Student: What is the target, and where does the binder sit on it?

Tutor: It is a DUF559 domain-containing protein from Flavobacteriia, possibly just one domain of it. The site spans two helical stretches and nearby loops. Every structure and binding outcome here is computed rather than measured.

Student: The target sequence is: MWKGAPASNFGLARQLRVRLTAAELLMWDKLKNKQFKGYKFRRQHPIHKFIVDFYCHELKLIIEIDGKYHDAEEQQIEDFKRSELLQFQGLHEIRFNNEEIINDIDLVLKKLTGLINSLPQP

The starting binder, a 123-residue nanobody, is: QVQLQESGGGLVQAGGSLRLSCTTSGRTDGIQLISWFRQAPGEEREFVGAIELSGGFLYYADSVKGRFTISRDNAKNTFYLQMNSLKTEDTAVYYCAALWTNPDDLDDVSIYWGQGTQVTVSS

This is the structural model for those sequences.
């Protein structure tokens, strides 16, 4: 029986992080092999104490896909605090939900292009 | 490798119904999502709806919500698009597509397309 012991849930959380949703796989299909404007994106990249869905170091850009549980109030608060921490550290973050990606990946890629064009040049 | 074949298209009067089928074959254990798209002459291909195989979650374009329903055969290799209350603007070639991951290499992701089936809605 689960008694709240963090160690046993730690293994489950790791398994959940390697399981990809359809939205994550579709996004990866568009980002892999530098095919999106020549930028190299990495999947499930560690940044400090977080694992982010996609990361491009050249742009300091994080792409997050909010799962089907993003509507939970407590999860939304934790996500907001995480986003503020990342932005304070000079990292750029954009978030998409599953429906945006599944329904219109081309629009998502256009939004991503718009964000990149607005980033400070090195 | 996955092959997809659509069927069930045809001519139907406005207000009518039609059911399309998408039969999958090959390495179907790698399929993660089945999507339906449509393309009218001179238009870009448009998303219609999708079913995520893990959990069965459904997605629909706003233009078809409440009229179209996606379902899956119990044998798990055929997917249906039930189209009700059809309108002339639903006239298009309908495609099914599979988002596929190689079971032996989770980084190997591909999209496979069917050949399409014509749906014509007459006024």

Which residues form the site?

Tutor: Numbering runs sequentially along each chain, with no antibody scheme. One target helix presents Ala22, Leu25, Leu26, Trp28 and Asp29, and the other Asn98, Glu99, Ile102 and Asn103. Loops add Lys32 and Arg43. Each mutant is compared with the baseline, the best design so far.

Student: The binder's Asp107, in CDR3, forms a salt bridge with target Arg43 and a backbone hydrogen bond to Trp28. With Asp107Trp, would the binder be predicted to hold on more firmly?

Tutor: No, far less firmly. The mutant has no reliable predicted placement, so its contacts are unknown. The charge is gone, but the trouble may simply be that a bulky indole cannot fit here.

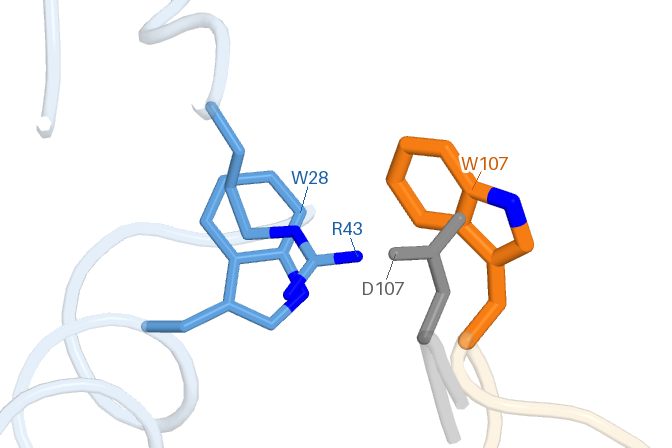
Asp107Trp is laid onto the baseline's pose, with the old side chain gray, the new one orange, and target Trp28 and Arg43 blue. In every panel, a dashed line is a polar contact in that particular model; the text goes by what most predictions agree on, which may be fewer bonds.

Student: In CDR2, binder Tyr59 rests against target Asn98, Glu99 and Ile102. Does Tyr59Val strengthen predicted binding?

Tutor: No, it is expected to get much weaker, and no trustworthy arrangement emerges. A short, branched valine probably cannot cover the helix surface that the ring spans.

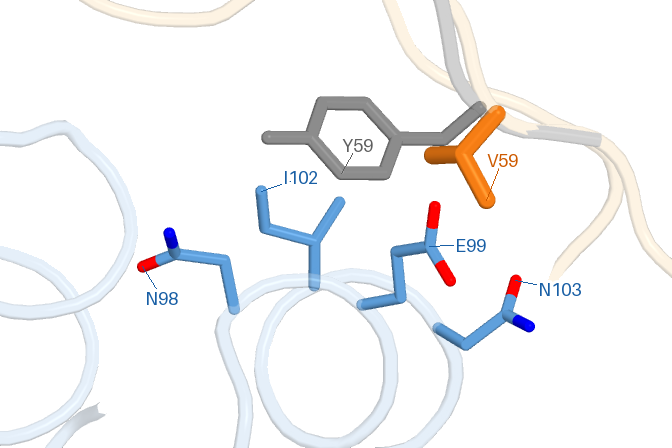
Tyr59Val is shown with target Asn98, Glu99, Ile102 and Asn103.

Student: Binder Phe57, also in CDR2, has no consistent target contact. Is modelled binding impaired by Phe57Ser?

Tutor: Not at all; it is predicted to improve, and this mutant becomes the baseline. Serine makes no consistent contact either, so the contacts don't explain the gain.

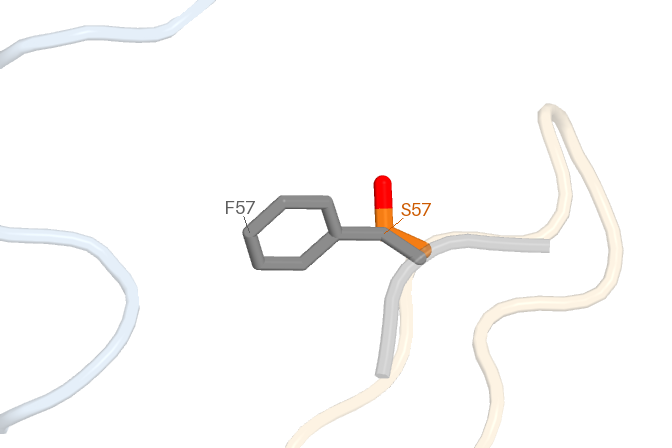
Phe57Ser is shown, with no target residue near enough to draw.

Student: Binder Thr101, in CDR3, lies against target Leu25. True or false: with Thr101Val, predicted binding falls below the baseline's.

Tutor: False; it is expected to bind about as well, so threonine stays. Valine also meets Leu25, and its similar branched shape may make it an even trade in this setting.

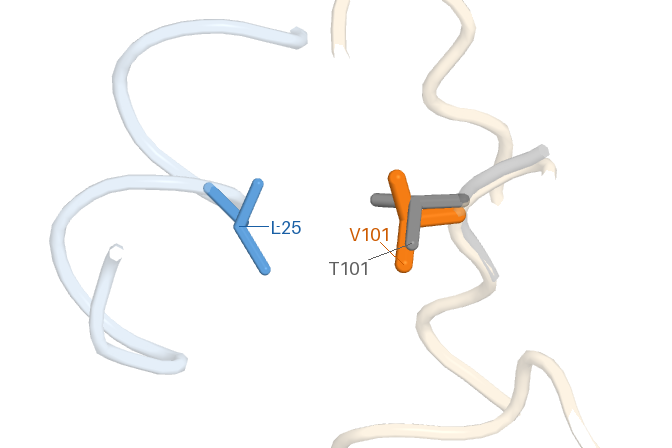
Thr101Val is shown beside target Leu25.

Student: The binder's Leu99, in CDR3, nestles among target Ala22, Leu25 and Leu26. Would Leu99Glu give a firmer modelled hold?

Tutor: No, the predicted hold is far weaker, and the binder cannot be placed with confidence. Those target side chains are nonpolar, so glutamate would probably have to shed water with nothing to compensate its charge.

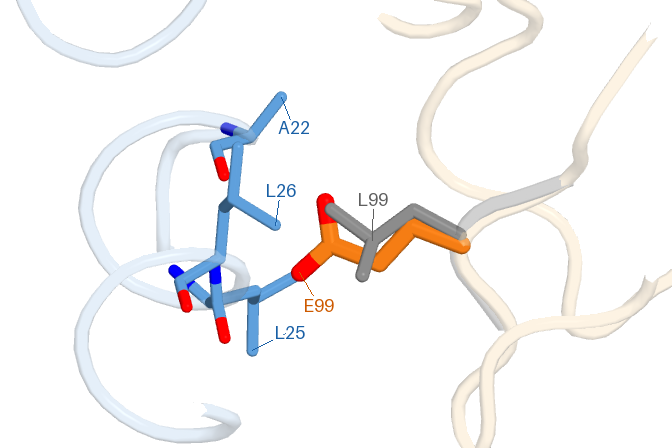
Leu99Glu is overlaid on the baseline's pose, with target Ala22, Leu25 and Leu26.

Student: In CDR1, binder Gln32 leans on target Leu25. Does Gln32Ala strengthen the computed interaction?

Tutor: Yes, predicted binding strengthens, and Gln32Ala joins Phe57Ser in the baseline. Alanine only grazes target Ala22 and Leu25. Perhaps removing a flexible polar group from beside this nonpolar patch is worth more than the contact it made.

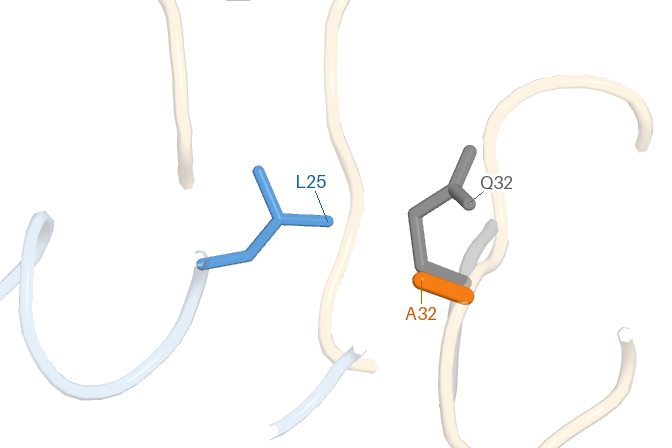
Gln32Ala is shown next to target Leu25.

Student: Back to binder Tyr59, against target Asn98, Glu99 and Ile102. Is predicted binding impaired by Tyr59Trp?

Tutor: Yes, impaired. Tryptophan reaches the same residues, but the neighboring binder Tyr60 loses its backbone hydrogen bond to target Asn103. The larger ring may nudge that backbone out of position.

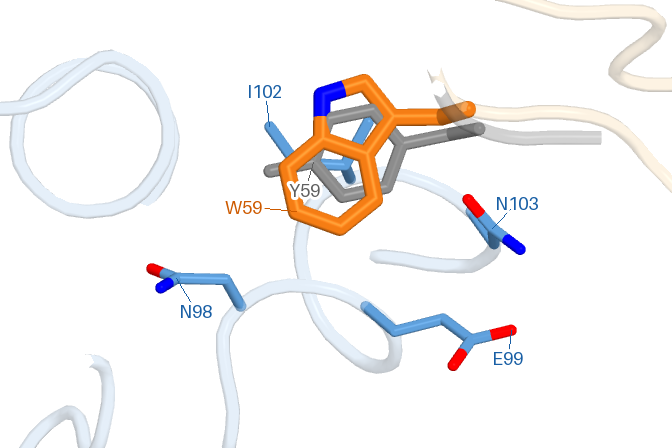
Tyr59Trp appears with target Asn98, Glu99, Ile102 and Asn103.

Student: Binder Gly55, in CDR2, makes no lasting contact with the target. True or false: Gly55Ser is expected to bind less well than the baseline.

Tutor: False; the prediction is about the same, and glycine stays. Serine doesn't engage the target either, and the loop seems to accept a small side chain.

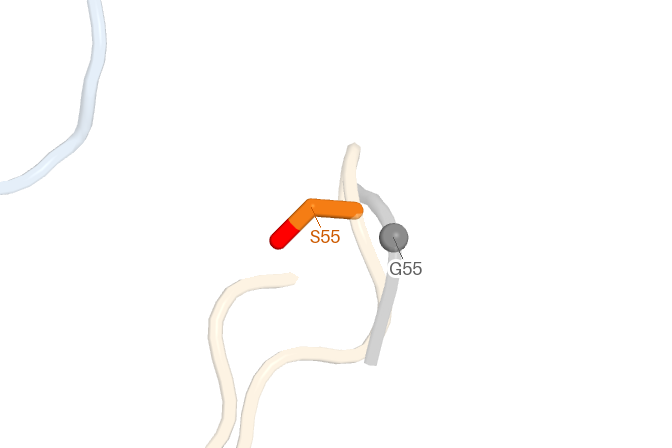
Gly55Ser appears with no target residue close enough to show.

Student: Binder Thr101 still touches target Leu25. On the present baseline, would Thr101Val be predicted to hold the target more firmly?

Tutor: Yes, more firmly, and it is carried forward. Valine keeps the contact and replaces a hydroxyl with a methyl, which plausibly suits leucine. This substitution was neutral before Gln32Ala, and both binder positions border Leu25, so its value may depend on that neighbor.

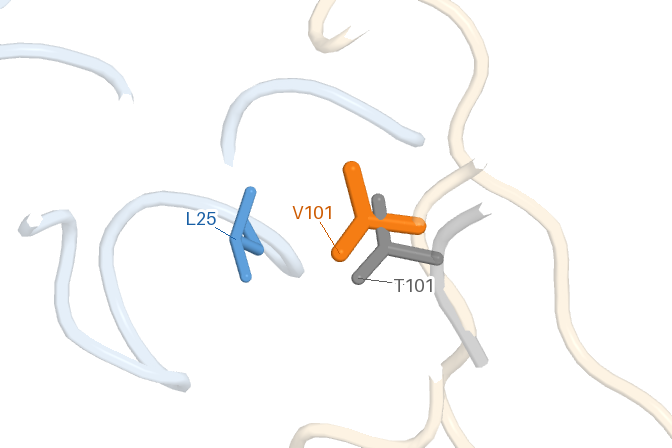
Thr101Val appears with target Leu25.

Student: With that valine in place, does Tyr59Trp strengthen modelled binding where the binder's tyrosine meets target Asn98, Glu99 and Ile102?

Tutor: No, predicted binding gets much weaker. Tryptophan keeps Glu99 and Ile102 but loses Asn98, and binder Tyr60 again gives up its backbone hydrogen bond to target Asn103. Being aromatic is apparently not enough.

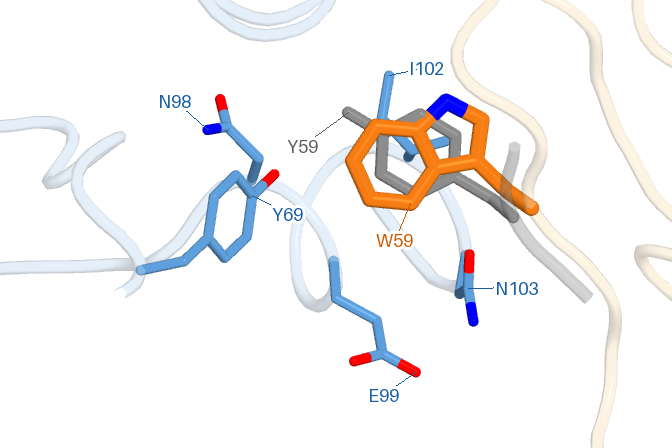
Tyr59Trp is shown among target Tyr69, Asn98, Glu99, Ile102 and Asn103.

Student: At that same binder tyrosine, with the same target partners, is computed binding impaired by Tyr59Leu?

Tutor: Yes, severely, and no dependable pose results. With valine, leucine and tryptophan all falling short, I infer that this surface suits tyrosine's particular size and flat shape. Its hydroxyl might matter too, but no mutant tests that alone.

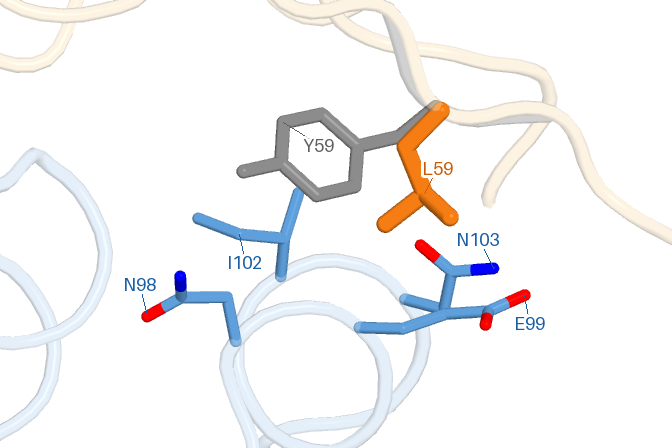
Tyr59Leu is superimposed on the baseline's pose, with target Asn98, Glu99, Ile102 and Asn103.

Student: In CDR3, binder Val109 contacts target Leu25, Trp28 and Asp29, and its backbone hydrogen-bonds to Lys32. True or false: Val109Thr lowers predicted binding.

Tutor: False; it is predicted to bind better and becomes the baseline. Threonine keeps the backbone bond and the Asp29 contact, no longer rests on Leu25 or Trp28, and adds hydrogen bonds to Asp29 and Lys32. Elsewhere, binder Asp107 settles against target Trp28, while binder Leu106 loses a backbone hydrogen bond to target Arg43. The gain likely comes from offering two charged residues a hydroxyl while keeping valine's shape.

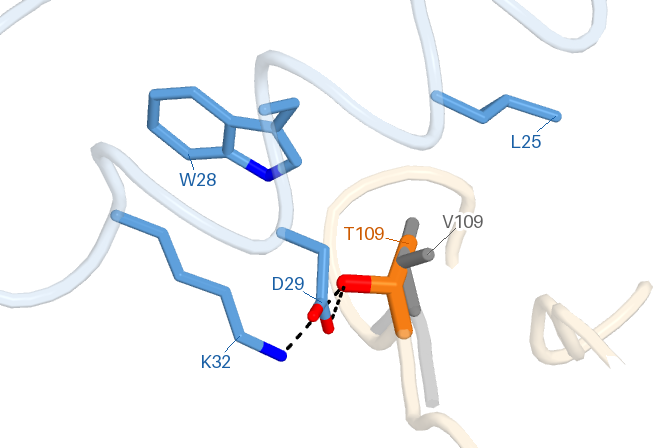
Val109Thr is shown with target Leu25, Trp28, Asp29 and Lys32.

Student: Next along CDR3, binder Ser110 just brushes target Asp29. Would Ser110His make the expected hold firmer?

Tutor: No, it is predicted to be about as firm as before, so serine stays. Histidine also only skims Asp29, suggesting that the extra bulk finds little to engage.

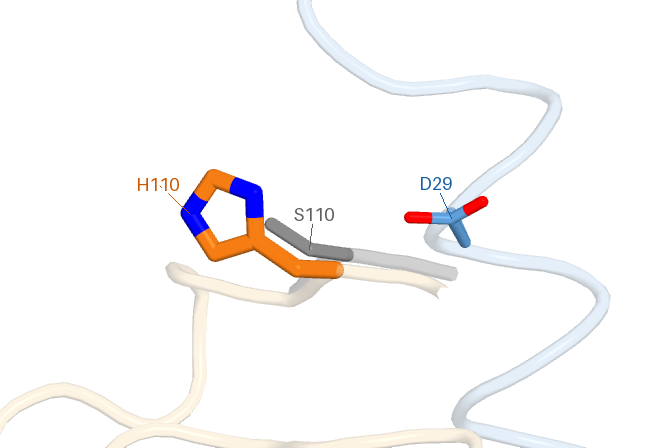
Ser110His is shown near target Asp29.

Student: Binder Leu99 sits against target Ala22, Leu25 and Leu26. Does Leu99Tyr strengthen the predicted hold?

Tutor: No, modelled binding gets far weaker. Tyrosine touches both leucines but loses Ala22. Binder Leu33 picks up target Leu26, while binder Thr109 stops resting against target Asp29. The ring probably shifts a snug fit. Taken with the glutamate result, this suggests the patch prefers a medium-sized nonpolar side chain.

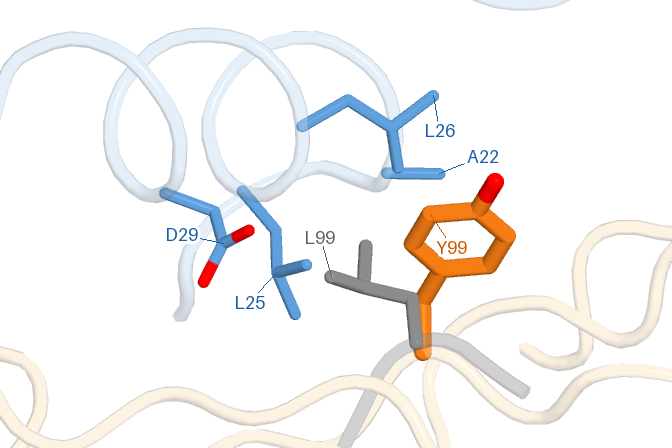
Leu99Tyr appears with target Ala22, Leu25, Leu26 and Asp29.

Student: Binder Ala50, in CDR2, makes only glancing contact with target Ile102. Is predicted binding impaired by Ala50Trp?

Tutor: Yes, greatly, and the binder's placement becomes uncertain. Binder Leu33, Phe47 and Tyr59 already gather around Ile102, so there is probably no room for an indole. A light contact need not mean an empty pocket.

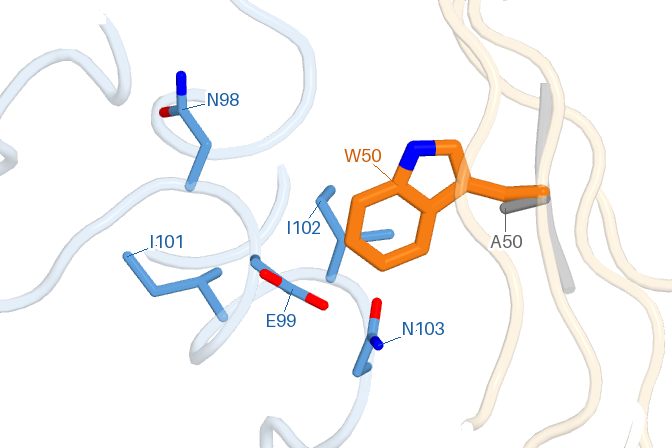
Ala50Trp is laid over the baseline's pose, with target Asn98, Glu99, Ile101, Ile102 and Asn103.

Student: Return to binder Ser110, at the fringe of target Asp29. True or false: Ser110Gly is modelled to bind less well than the baseline.

Tutor: False; it is expected to bind about as well, and the baseline stands. Glycine keeps the same faint contact. Since histidine is neutral too, this side chain seems to contribute little.

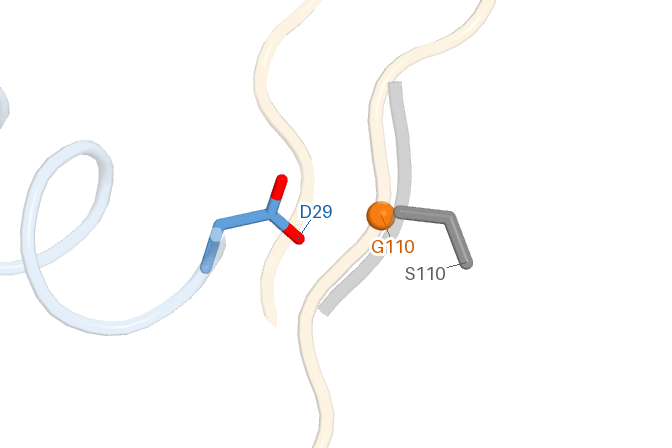
Ser110Gly appears beside target Asp29.

Student: Binder Asp107 now rests on target Trp28, hydrogen-bonds to it through the backbone, and forms a salt bridge with Arg43. With Asp107Ser, would the predicted hold be firmer?

Tutor: No, about the same, so aspartate stays. Serine loses the salt bridge but keeps both Trp28 contacts, and binder Leu106 regains its backbone hydrogen bond to target Arg43, which may compensate. The charge thus looks dispensable, which points to bulk as tryptophan's problem here.

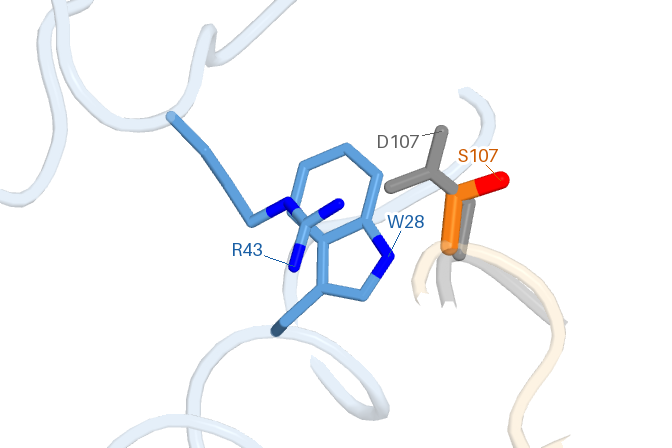
Asp107Ser is shown with target Trp28 and Arg43.

Student: Which design comes out best overall?

Tutor: Gln32Ala + Phe57Ser + Thr101Val + Val109Thr, which has a confidently modelled interface and is predicted to bind far better than the start.

Its sequence is: QVQLQESGGGLVQAGGSLRLSCTTSGRTDGIALISWFRQAPGEEREFVGAIELSGGSLYYADSVKGRFTISRDNAKNTFYLQMNSLKTEDTAVYYCAALWVNPDDLDDTSIYWGQGTQVTVSS

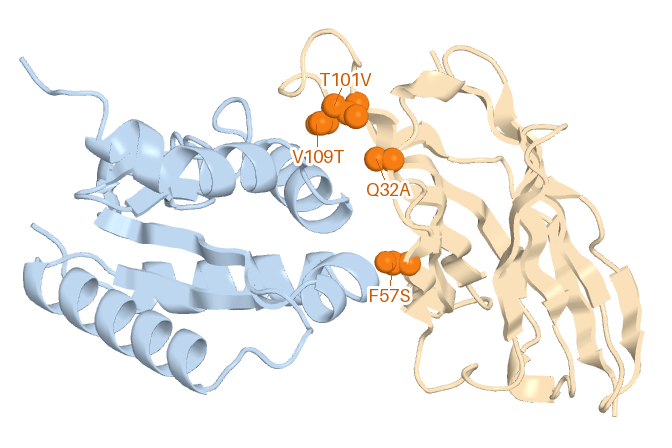
The whole final complex shows the target in pale blue and the binder in pale orange, with side chains that differ from the start as orange spheres.

Student: So what does this target want from a binder?

Tutor: At the target's Ala22, Leu25 and Leu26 patch, the predictions favor modest nonpolar side chains: leucine at binder position 99, alanine at 32 and, alongside that alanine, valine at 101. On the other helix, around target Ile102, they favor tyrosine at binder position 59 over every replacement tried. Binder Leu33, Phe47, Glu52, Tyr60, Lys65 and Ile111 also make contacts, including a salt bridge from Lys65 to target Glu99, but no mutant tests them.

Beside target Asp29 and Lys32, the predictions favor threonine's hydroxyl at binder position 109. Threonine and valine thus trade places in opposite directions at 101 and 109, apparently to match the surface each faces. Binder position 107 accepts aspartate or serine, both small and polar, with the backbone bonded to target Trp28. Serine is preferred to phenylalanine at binder position 57 for reasons the contacts don't reveal, while 55 and 110 tolerate the substitutions tried.

The predictions argue against bulky rings at binder positions 50, 99 and 107, a negative charge at 99, and trading Tyr59 for an aliphatic side chain or a larger ring.